Target, the tRNA threonylcarbamoyladenosine biosynthesis protein TsaE from a Gammaproteobacteria bacterium: MTVPYEKKRVLPLSNLEATEALGASLATQFRRGLVFLRGPLGAGKTTLVRGWLRALGFDGPVKSPTFTLVEPYEIDSVQILHFDLFRIANPSEIEYIGMLEHLETSQLQFVEWPERGENHLPKPDLDVQLEYDGPCRQAMISVENVKQKLV

Starting antibody Fv, with each chain numbered sequentially: VH: QVQLQQSGPRLVRPSQTLSLTCAISGDSITSGGNWWSWIRQSPSRGLEWLGRTNARISGMNDYAVSVKSRITVNPDTSRNQFTLQLNSVTPEDTALYYCAREGALKLFSFGILDYWGQGTLVTVSS VL: QSALTQPASVSGSPGQSITISCTGTSSDIRRYNSVSWYQQHPDKAPKVLLYEVTKRPSGVSSRFSGSKSGNTASLTISGLQAEDQADYHCSSLVSITYTVFGGGTKLTVL

Computed backbone of the complex, before any changes:
Amino acid sequence: MTVPYEKKRVLPLSNLEATEALGASLATQFRRGLVFLRGPLGAGKTTLVRGWLRALGFDGPVKSPTFTLVEPYEIDSVQILHFDLFRIANPSEIEYIGMLEHLETSQLQFVEWPERGENHLPKPDLDVQLEYDGPCRQAMISVENVKQKLV
Amino acid sequence: QVQLQQSGPRLVRPSQTLSLTCAISGDSITSGGNWWSWIRQSPSRGLEWLGRTNARISGMNDYAVSVKSRITVNPDTSRNQFTLQLNSVTPEDTALYYCAREGALKLFSFGILDYWGQGTLVTVSS
Amino acid sequence: QSALTQPASVSGSPGQSITISCTGTSSDIRRYNSVSWYQQHPDKAPKVLLYEVTKRPSGVSSRFSGSKSGNTASLTISGLQAEDQADYHCSSLVSITYTVFGGGTKLTVL
Repeated sequence: MTVPYEKKRVLPLSNLEATEALGASLATQFRRGLVFLRGPLGAGKTTLVRGWLRALGFDGPVKSPTFTLVEPYEIDSVQILHFDLFRIANPSEIEYIGMLEHLETSQLQFVEWPERGENHLPKPDLDVQLEYDGPCRQAMISVENVKQKLV
Repeated sequence: QVQLQQSGPRLVRPSQTLSLTCAISGDSITSGGNWWSWIRQSPSRGLEWLGRTNARISGMNDYAVSVKSRITVNPDTSRNQFTLQLNSVTPEDTALYYCAREGALKLFSFGILDYWGQGTLVTVSS
Repeated sequence: QSALTQPASVSGSPGQSITISCTGTSSDIRRYNSVSWYQQHPDKAPKVLLYEVTKRPSGVSSRFSGSKSGNTASLTISGLQAEDQADYHCSSLVSITYTVFGGGTKLTVL
């Protein structure tokens, strides 16, 4: 291996197709874990999730769970949860909705707007911050724990 | 040790399809995080990245704008190889073609070409 | 026209240091650390020397170093040796789905 592992990197995303491709690329490398998705409204958080789920073989609709709070998926017996905390008014609501129990009983979790409950959430394995870059986007990706080998 | 071995015709007539194969040894085409790329080199254009595929996900390809209407890159997992097809070639497609591995690292493997094939000079001429 | 501009040629004498530039025209070198450098000897495939502007893969001599300033990345070869005579190419991301190369620089060791 001639190119060593990198824990943090900022990447250019020229359009929404590139945001989907980032999600798909991460799906080839991560089998499980807690993924935080940060960034302003319209920065591409749900688009990244859509790309990831498509890469895992899900061909149904992928919509932001802003109003439903959580959207579950099952792919080949793997439980996946997509949370959107935008409408959480108080971080203590994390306990009321049983979110921590859900995190323990599923294999892959996406959390949009994690800052709305971050003091009540475990640390993520992958932290993705999407930002505008003029007419384009960028992603800052931070990896907290990658002790598991990629296949 | 990872090695990429190229094969395919060296002469192609205009309007035909250029087809090349890249065989991988010392690594699996389905290894997570790996993309498999084609690059060409000519005196007038230098190195030109053409596109790539990821064999773990069906239909996962990225192509350069200049060739996207004519290019297909396909993995063949049973033979641990991948192919380039470039349709409707002209003499401007004459070049030295390389295959390469685009990253074996877990994340951040975009645009880093760490193992290259030996190169195949393809001439497009009548 | 390449999306990254490199000088066509540079030269130096053994023991000197030389620098090869790579300036973005359609790639944002200032904002992103996506520049890689490749060495190519005659009739050989390119070999990666540096990635992410400054980082060396294992097995690459510390005589090769990288930097950037503004929208220009630089490859510096210190203690120039005859074996360094080769073509040098820079690359960068326009997007994670699209890589571009410079036109290449021929280094002559005098």

The site combined a target strand, Arg9 to Leu13, with a helix bearing Ala21, Leu22, Ala24, Ser25, Thr28 and Gln29. Light CDR-L1 and CDR-L3 lay along the strand, heavy CDR-H2 met the helix, and heavy CDR-H3 reached both. All structures here were computed, and the effects on binding are predictions that no experiment has checked. Each variant was compared with the reference, the best design up to that point.

Heavy p.Ile57Tyr replaced a CDR-H2 isoleucine that rested against target Thr28 and Ala55. The variant ranked far lower than the starting design. It gave no reliable binding orientation, so the tyrosine's contacts were unknown, although its long, rigid ring may have been too large for the space.

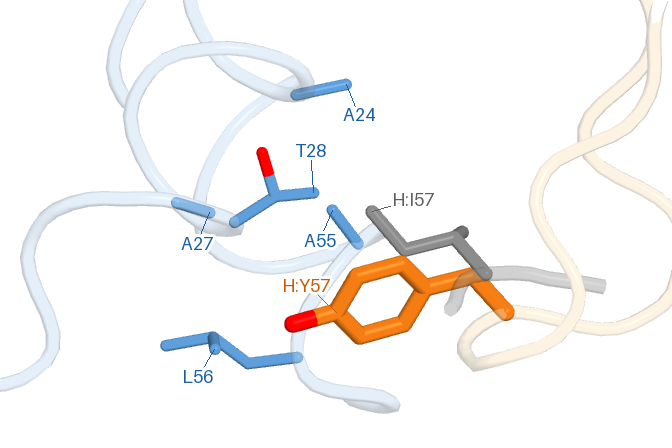
Heavy p.Ile57Tyr is shown near target Ala24, Thr28 and Ala55, with the old side chain gray, the new one orange and target residues blue. Each close-up shows one of several predicted models, with close polar atoms joined by dashes; some don't hold up in repeat predictions, and the text doesn't count them.

In CDR-H3, heavy p.Leu105Trp changed a leucine that touched target Val3. This scored far below the reference. The complex could not be modeled with confidence, and I could only suspect that the bulky indole crowded the target or distorted the loop.

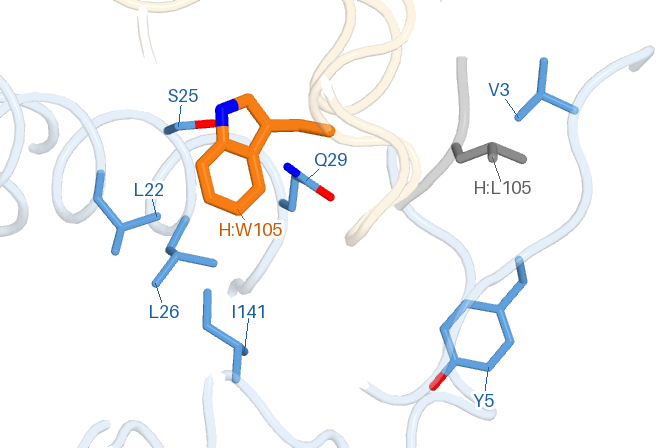
Heavy p.Leu105Trp is laid onto the reference pose, with target Val3, Tyr5, Leu26 and Gln29.

Next door, heavy p.Lys106Asp reversed the charge of a residue whose backbone hydrogen-bonded to target Gln29. The replacement was computed to be favorable and was carried forward in the new reference. The aspartate only grazed target Arg9, but the Fv shifted. Heavy Ile57 traded target Thr28 for Ala24, heavy Met60 traded target Ser25 for Glu20 and Ala21, and heavy Leu107 left target Phe30. An acid may have suited the neighborhood of Arg9 better than a lysine, though no salt bridge appeared and the benefit could equally have come from the repositioning.

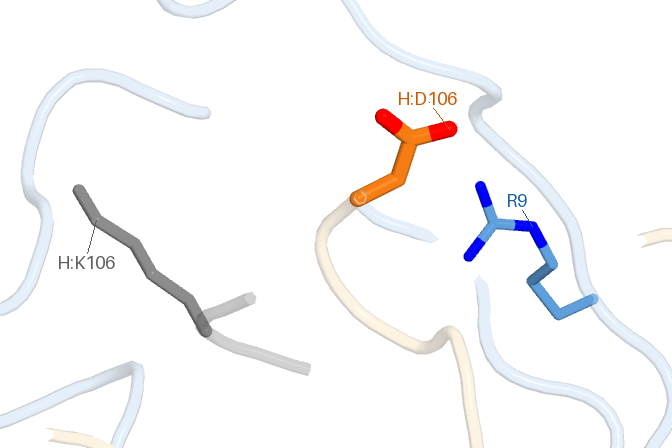
Heavy p.Lys106Asp is shown beside target Arg9, with the earlier binder laid onto the new pose.

Heavy p.Ser109Tyr enlarged a CDR-H3 residue that made only glancing contact with target Arg9. The variant ranked about level with the reference, so serine stayed. The tyrosine lay against target Val3 and Arg9 and hydrogen-bonded to Glu6. The pose also moved, letting heavy Arg56 bond to the backbone of target Thr28 and Val151, while heavy Ile57 lost target Ala24 and heavy Met60 lost target Glu20 and Ala21. The gains and losses seem to have canceled.

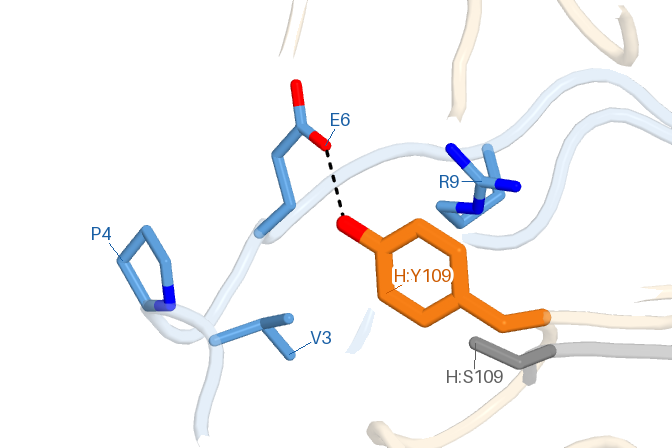
Heavy p.Ser109Tyr appears with target Val3, Pro4, Glu6 and Arg9.

In CDR-L3, light p.Leu93Arg replaced a leucine that just brushed target Pro12. It was computed to be strongly unfavorable, and no dependable pose emerged. Losing so slight a contact hardly explained the result. Perhaps the long, charged side chain disturbed the packing that supported the loop.

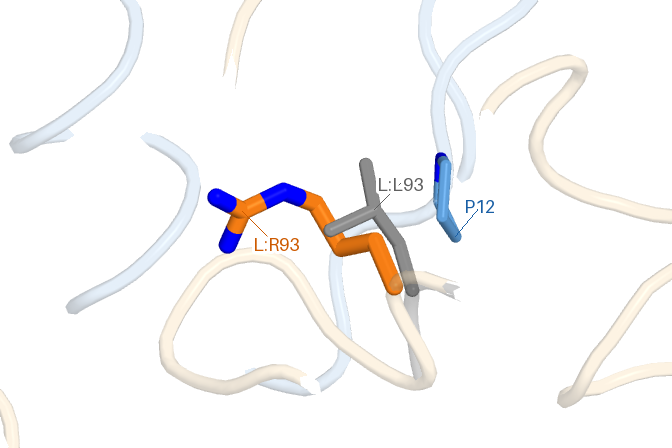
Light p.Leu93Arg is superimposed on the reference pose next to target Pro12.

Light p.Tyr32Trp altered a CDR-L1 tyrosine that covered target Val10, Leu11, Pro12 and Gln138 and hydrogen-bonded to Asp133 and Gln138. The variant scored below the reference. Tryptophan still covered Val10 through Pro12, but the interactions with Asp133 and Gln138 were gone. This suggested that the tyrosine's hydroxyl supplied something that a larger aromatic surface could not replace.

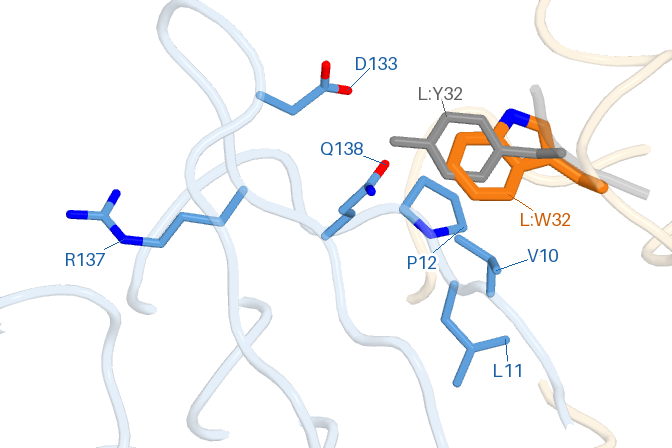
Light p.Tyr32Trp is drawn with target Val10, Leu11, Pro12, Asp133 and Gln138.

Heavy p.Phe108Trp changed a CDR-H3 ring that, in the reference, sat against target Arg9 in a hydrophobic pocket lined by Leu26, Phe30, Leu126, Ile141 and Val143. Its backbone also hydrogen-bonded to Arg9. The replacement was computed to be roughly neutral, and phenylalanine was retained. Tryptophan kept the same partners and the backbone bond, so the pocket apparently accepted a larger, mostly nonpolar ring without gaining from it.

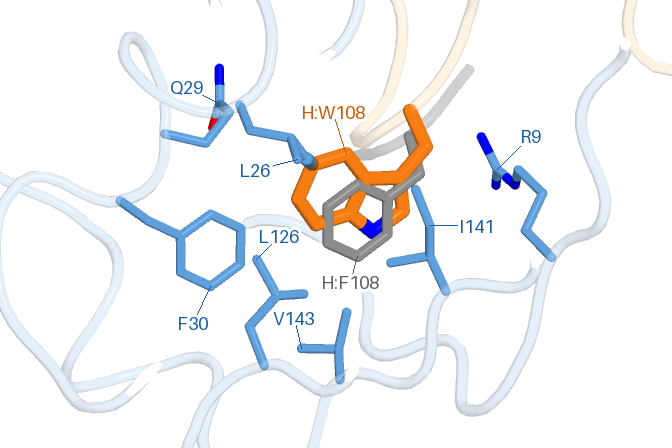
Heavy p.Phe108Trp is shown among target Arg9, Leu26, Phe30, Leu126, Ile141 and Val143.

Light p.Ser95Asp replaced a CDR-L3 serine that nestled against target Ser14, hydrogen-bonding to its side chain and to the backbone of Pro12 and Ser14. This variant ranked far lower. Aspartate touched target Leu13, Ser14 and Ala18 and still bonded to Ser14, but the bonds to the backbone disappeared. Elsewhere, light Ile96 lost target Leu13, heavy Met60 lost target Glu20, and heavy Leu107 exchanged target Gln29 for Leu150. A hydroxyl can both donate and accept hydrogen bonds, whereas a carboxylate only accepts and is costly to strip of water, which probably made it a poor partner for this stretch of main chain.

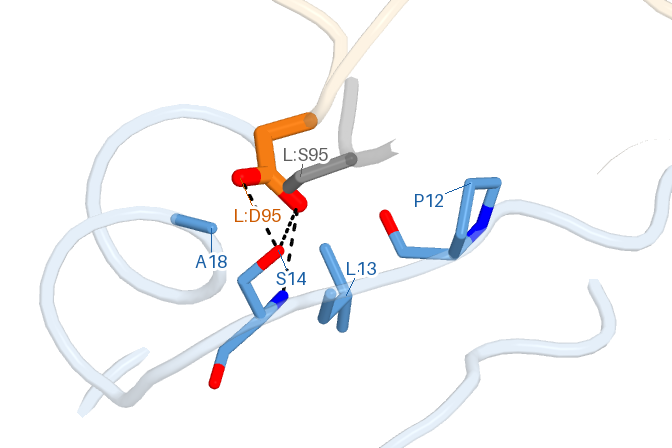
Light p.Ser95Asp appears beside target Pro12, Leu13, Ser14 and Ala18.

Further along that loop, light p.Thr97Pro changed a threonine in contact with target Ala18. The replacement was computed to be unfavorable. Proline met target Ala21 instead. Heavy Trp35 and Ile57 picked up target Thr28, and heavy Arg52 bonded to target Ser25, while heavy Met60 lost target Glu20 and Ala21. These exchanges did not clearly account for the outcome, but proline may have constrained the loop in a less suitable shape.

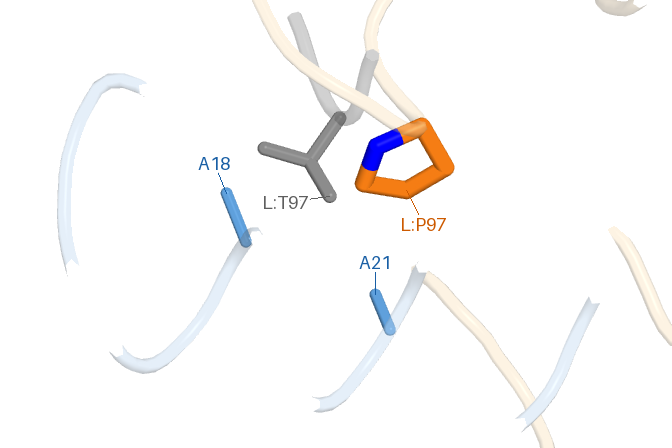
Light p.Thr97Pro is drawn with target Ala18 and Ala21.

Light p.Ile96Met replaced the intervening isoleucine, which fitted against target Leu11, Leu13 and Leu22 and shared a main-chain hydrogen bond with Pro12. It scored below the reference. Methionine kept Leu11 and Leu22 but lost Leu13 and the hydrogen bond. The Fv also shifted, rearranging heavy-chain contacts along the target helix. The branched, less flexible isoleucine probably did more to hold CDR-L3 in register with the strand.

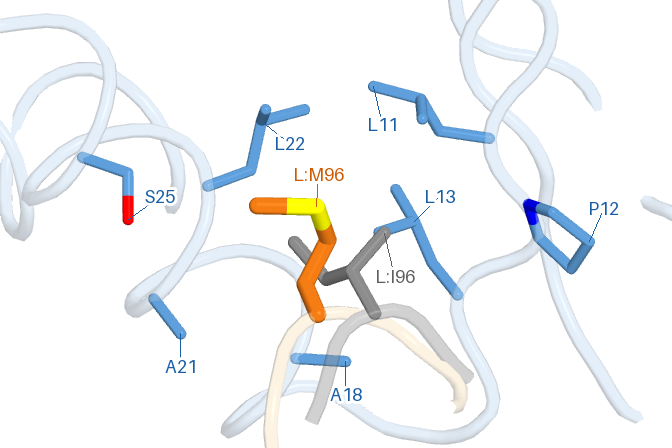
Light p.Ile96Met is shown with target Leu11, Pro12, Leu13 and Leu22.

Light p.Tyr32His returned to the CDR-L1 tyrosine that spanned target Val10 through Pro12 and bonded to Asp133 and Gln138. The variant ranked lower than the reference. Histidine retained only the contact with Pro12, presumably being too short to reach the polar partners and too small to cover the strand. Taken with the tryptophan result, this suggested that both the ring and the position of its hydroxyl mattered.

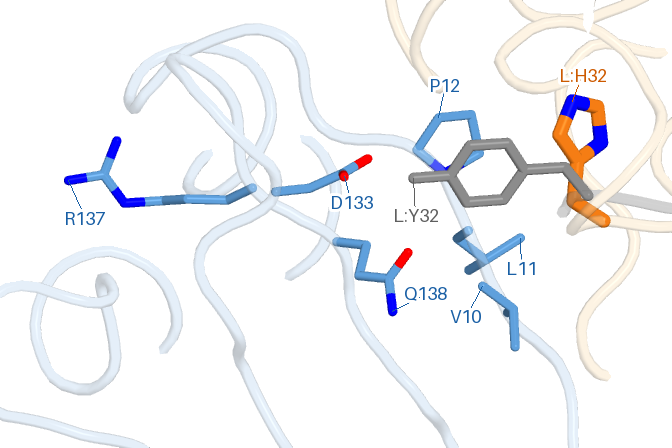
Light p.Tyr32His appears with target Val10, Leu11, Pro12, Asp133 and Gln138.

Heavy p.Phe108Tyr added a hydroxyl to the CDR-H3 ring lodged among target Leu26, Phe30, Leu126, Ile141 and Val143. It scored far below the reference, and the model could not place the Fv reliably. Size alone seemed an unlikely cause, since tryptophan had been tolerated. More plausibly, the hydroxyl would have pointed into a nonpolar pocket with no hydrogen-bonding partner.

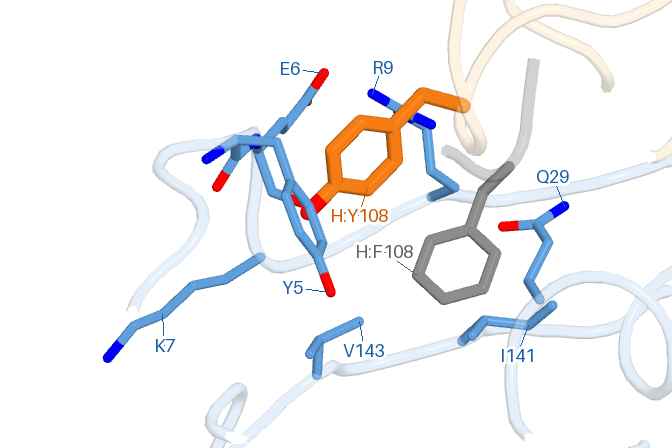
Heavy p.Phe108Tyr is laid onto the reference pose, with target Arg9, Gln29, Ile141 and Val143.

Heavy p.Phe110Lys replaced another CDR-H3 ring, which bridged target Leu11 on the strand and Leu22 and Ser25 on the helix. This was computed to be highly unfavorable. No trustworthy pose was available to inspect, but lysine would likely have removed a broad nonpolar surface and brought a charge up against the leucines.

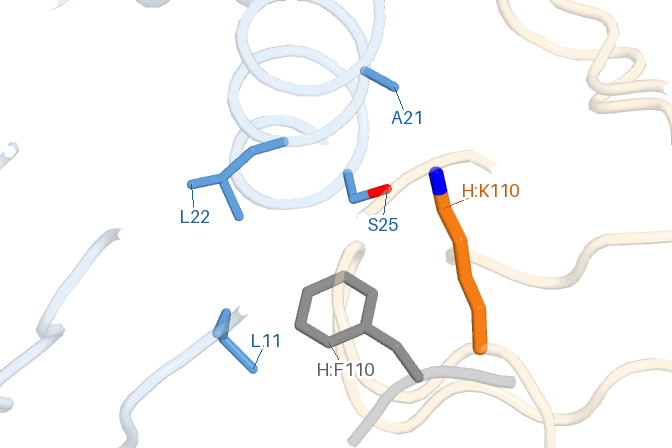
Heavy p.Phe110Lys is overlaid on the reference pose beside target Leu11, Ala21, Leu22 and Ser25.

Heavy p.Asn54Phe changed a CDR-H2 asparagine that had touched target Thr28 in the starting design but had no consistent partner in the reference. The variant ranked higher and became the reference. Phenylalanine settled on target Ala24, which heavy Ile57 vacated, and heavy Trp35 took over target Ala21 from heavy Met60. Heavy Arg56 gained a hydrogen bond to the backbone of target Ala55, heavy Leu107 reached target Leu150, and light Lys55 no longer lay near the like charge of target Arg9. Alanine leaves a shallow nonpolar patch on a helix, and covering it with a ring probably helped, as may the accompanying adjustments.

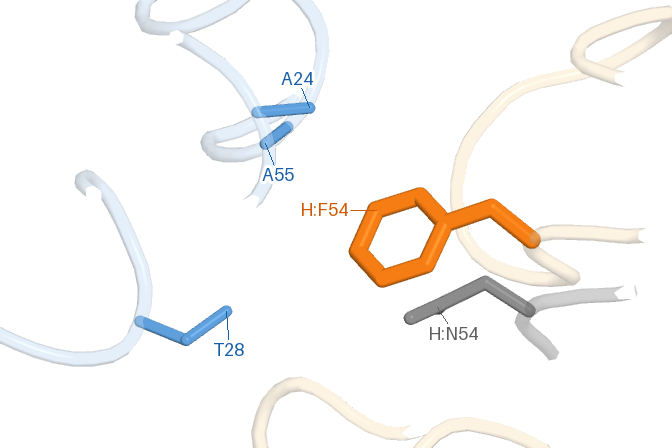
Heavy p.Asn54Phe is shown near target Ala24, Thr28 and Ala55.

The best design overall carried heavy p.Lys106Asp and heavy p.Asn54Phe. It ranked far higher than the start, and its interface was predicted with confidence.

Final Fv: VH: QVQLQQSGPRLVRPSQTLSLTCAISGDSITSGGNWWSWIRQSPSRGLEWLGRTFARISGMNDYAVSVKSRITVNPDTSRNQFTLQLNSVTPEDTALYYCAREGALDLFSFGILDYWGQGTLVTVSS VL: QSALTQPASVSGSPGQSITISCTGTSSDIRRYNSVSWYQQHPDKAPKVLLYEVTKRPSGVSSRFSGSKSGNTASLTISGLQAEDQADYHCSSLVSITYTVFGGGTKLTVL

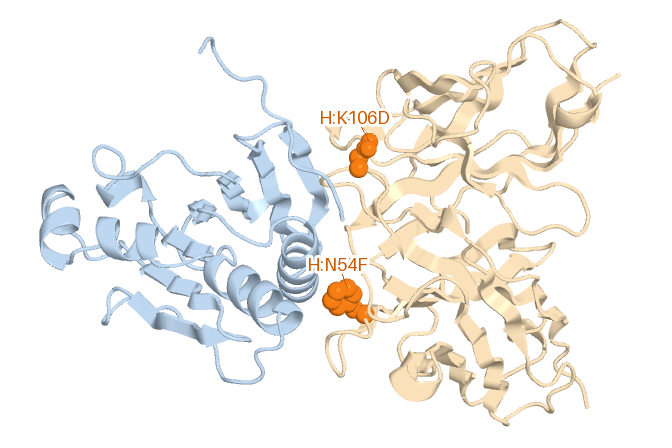
The whole final complex is shown with the target pale blue, the binder pale orange and the side chains that differ from the start as orange spheres.

The predictions favored a binder that filled the nonpolar surface between the target's strand and helix with well-fitted hydrophobic side chains. Heavy position 108 took phenylalanine or tryptophan in the pocket around target Leu26, Phe30 and Ile141, while heavy Phe110 and the branched light Ile96 covered target Leu11 and Leu22. Along the strand, the models preferred precisely placed hydroxyls: light Ser95 against the backbone of target Pro12 and Ser14, and light Tyr32 reaching target Gln138. Salt bridges from light Arg31 to target Asp133 and from light Glu52 to target Arg9 flanked these contacts, although no variant tested them. The predictions also favored phenylalanine at heavy 54, over target Ala24, and aspartate in place of lysine at heavy 106.

They argued against a hydroxyl on the ring at heavy 108, positive charge at heavy 110 or light 93, an acid at light 95, and large aromatics at heavy 57 or 105. Tryptophan or histidine at light 32, methionine at light 96 and proline at light 97 carried smaller but clear penalties. Added contacts alone did not ensure better predicted binding, and the favored designs kept both the hydrophobic core and the hydrogen bonds to the target's backbone along the strand.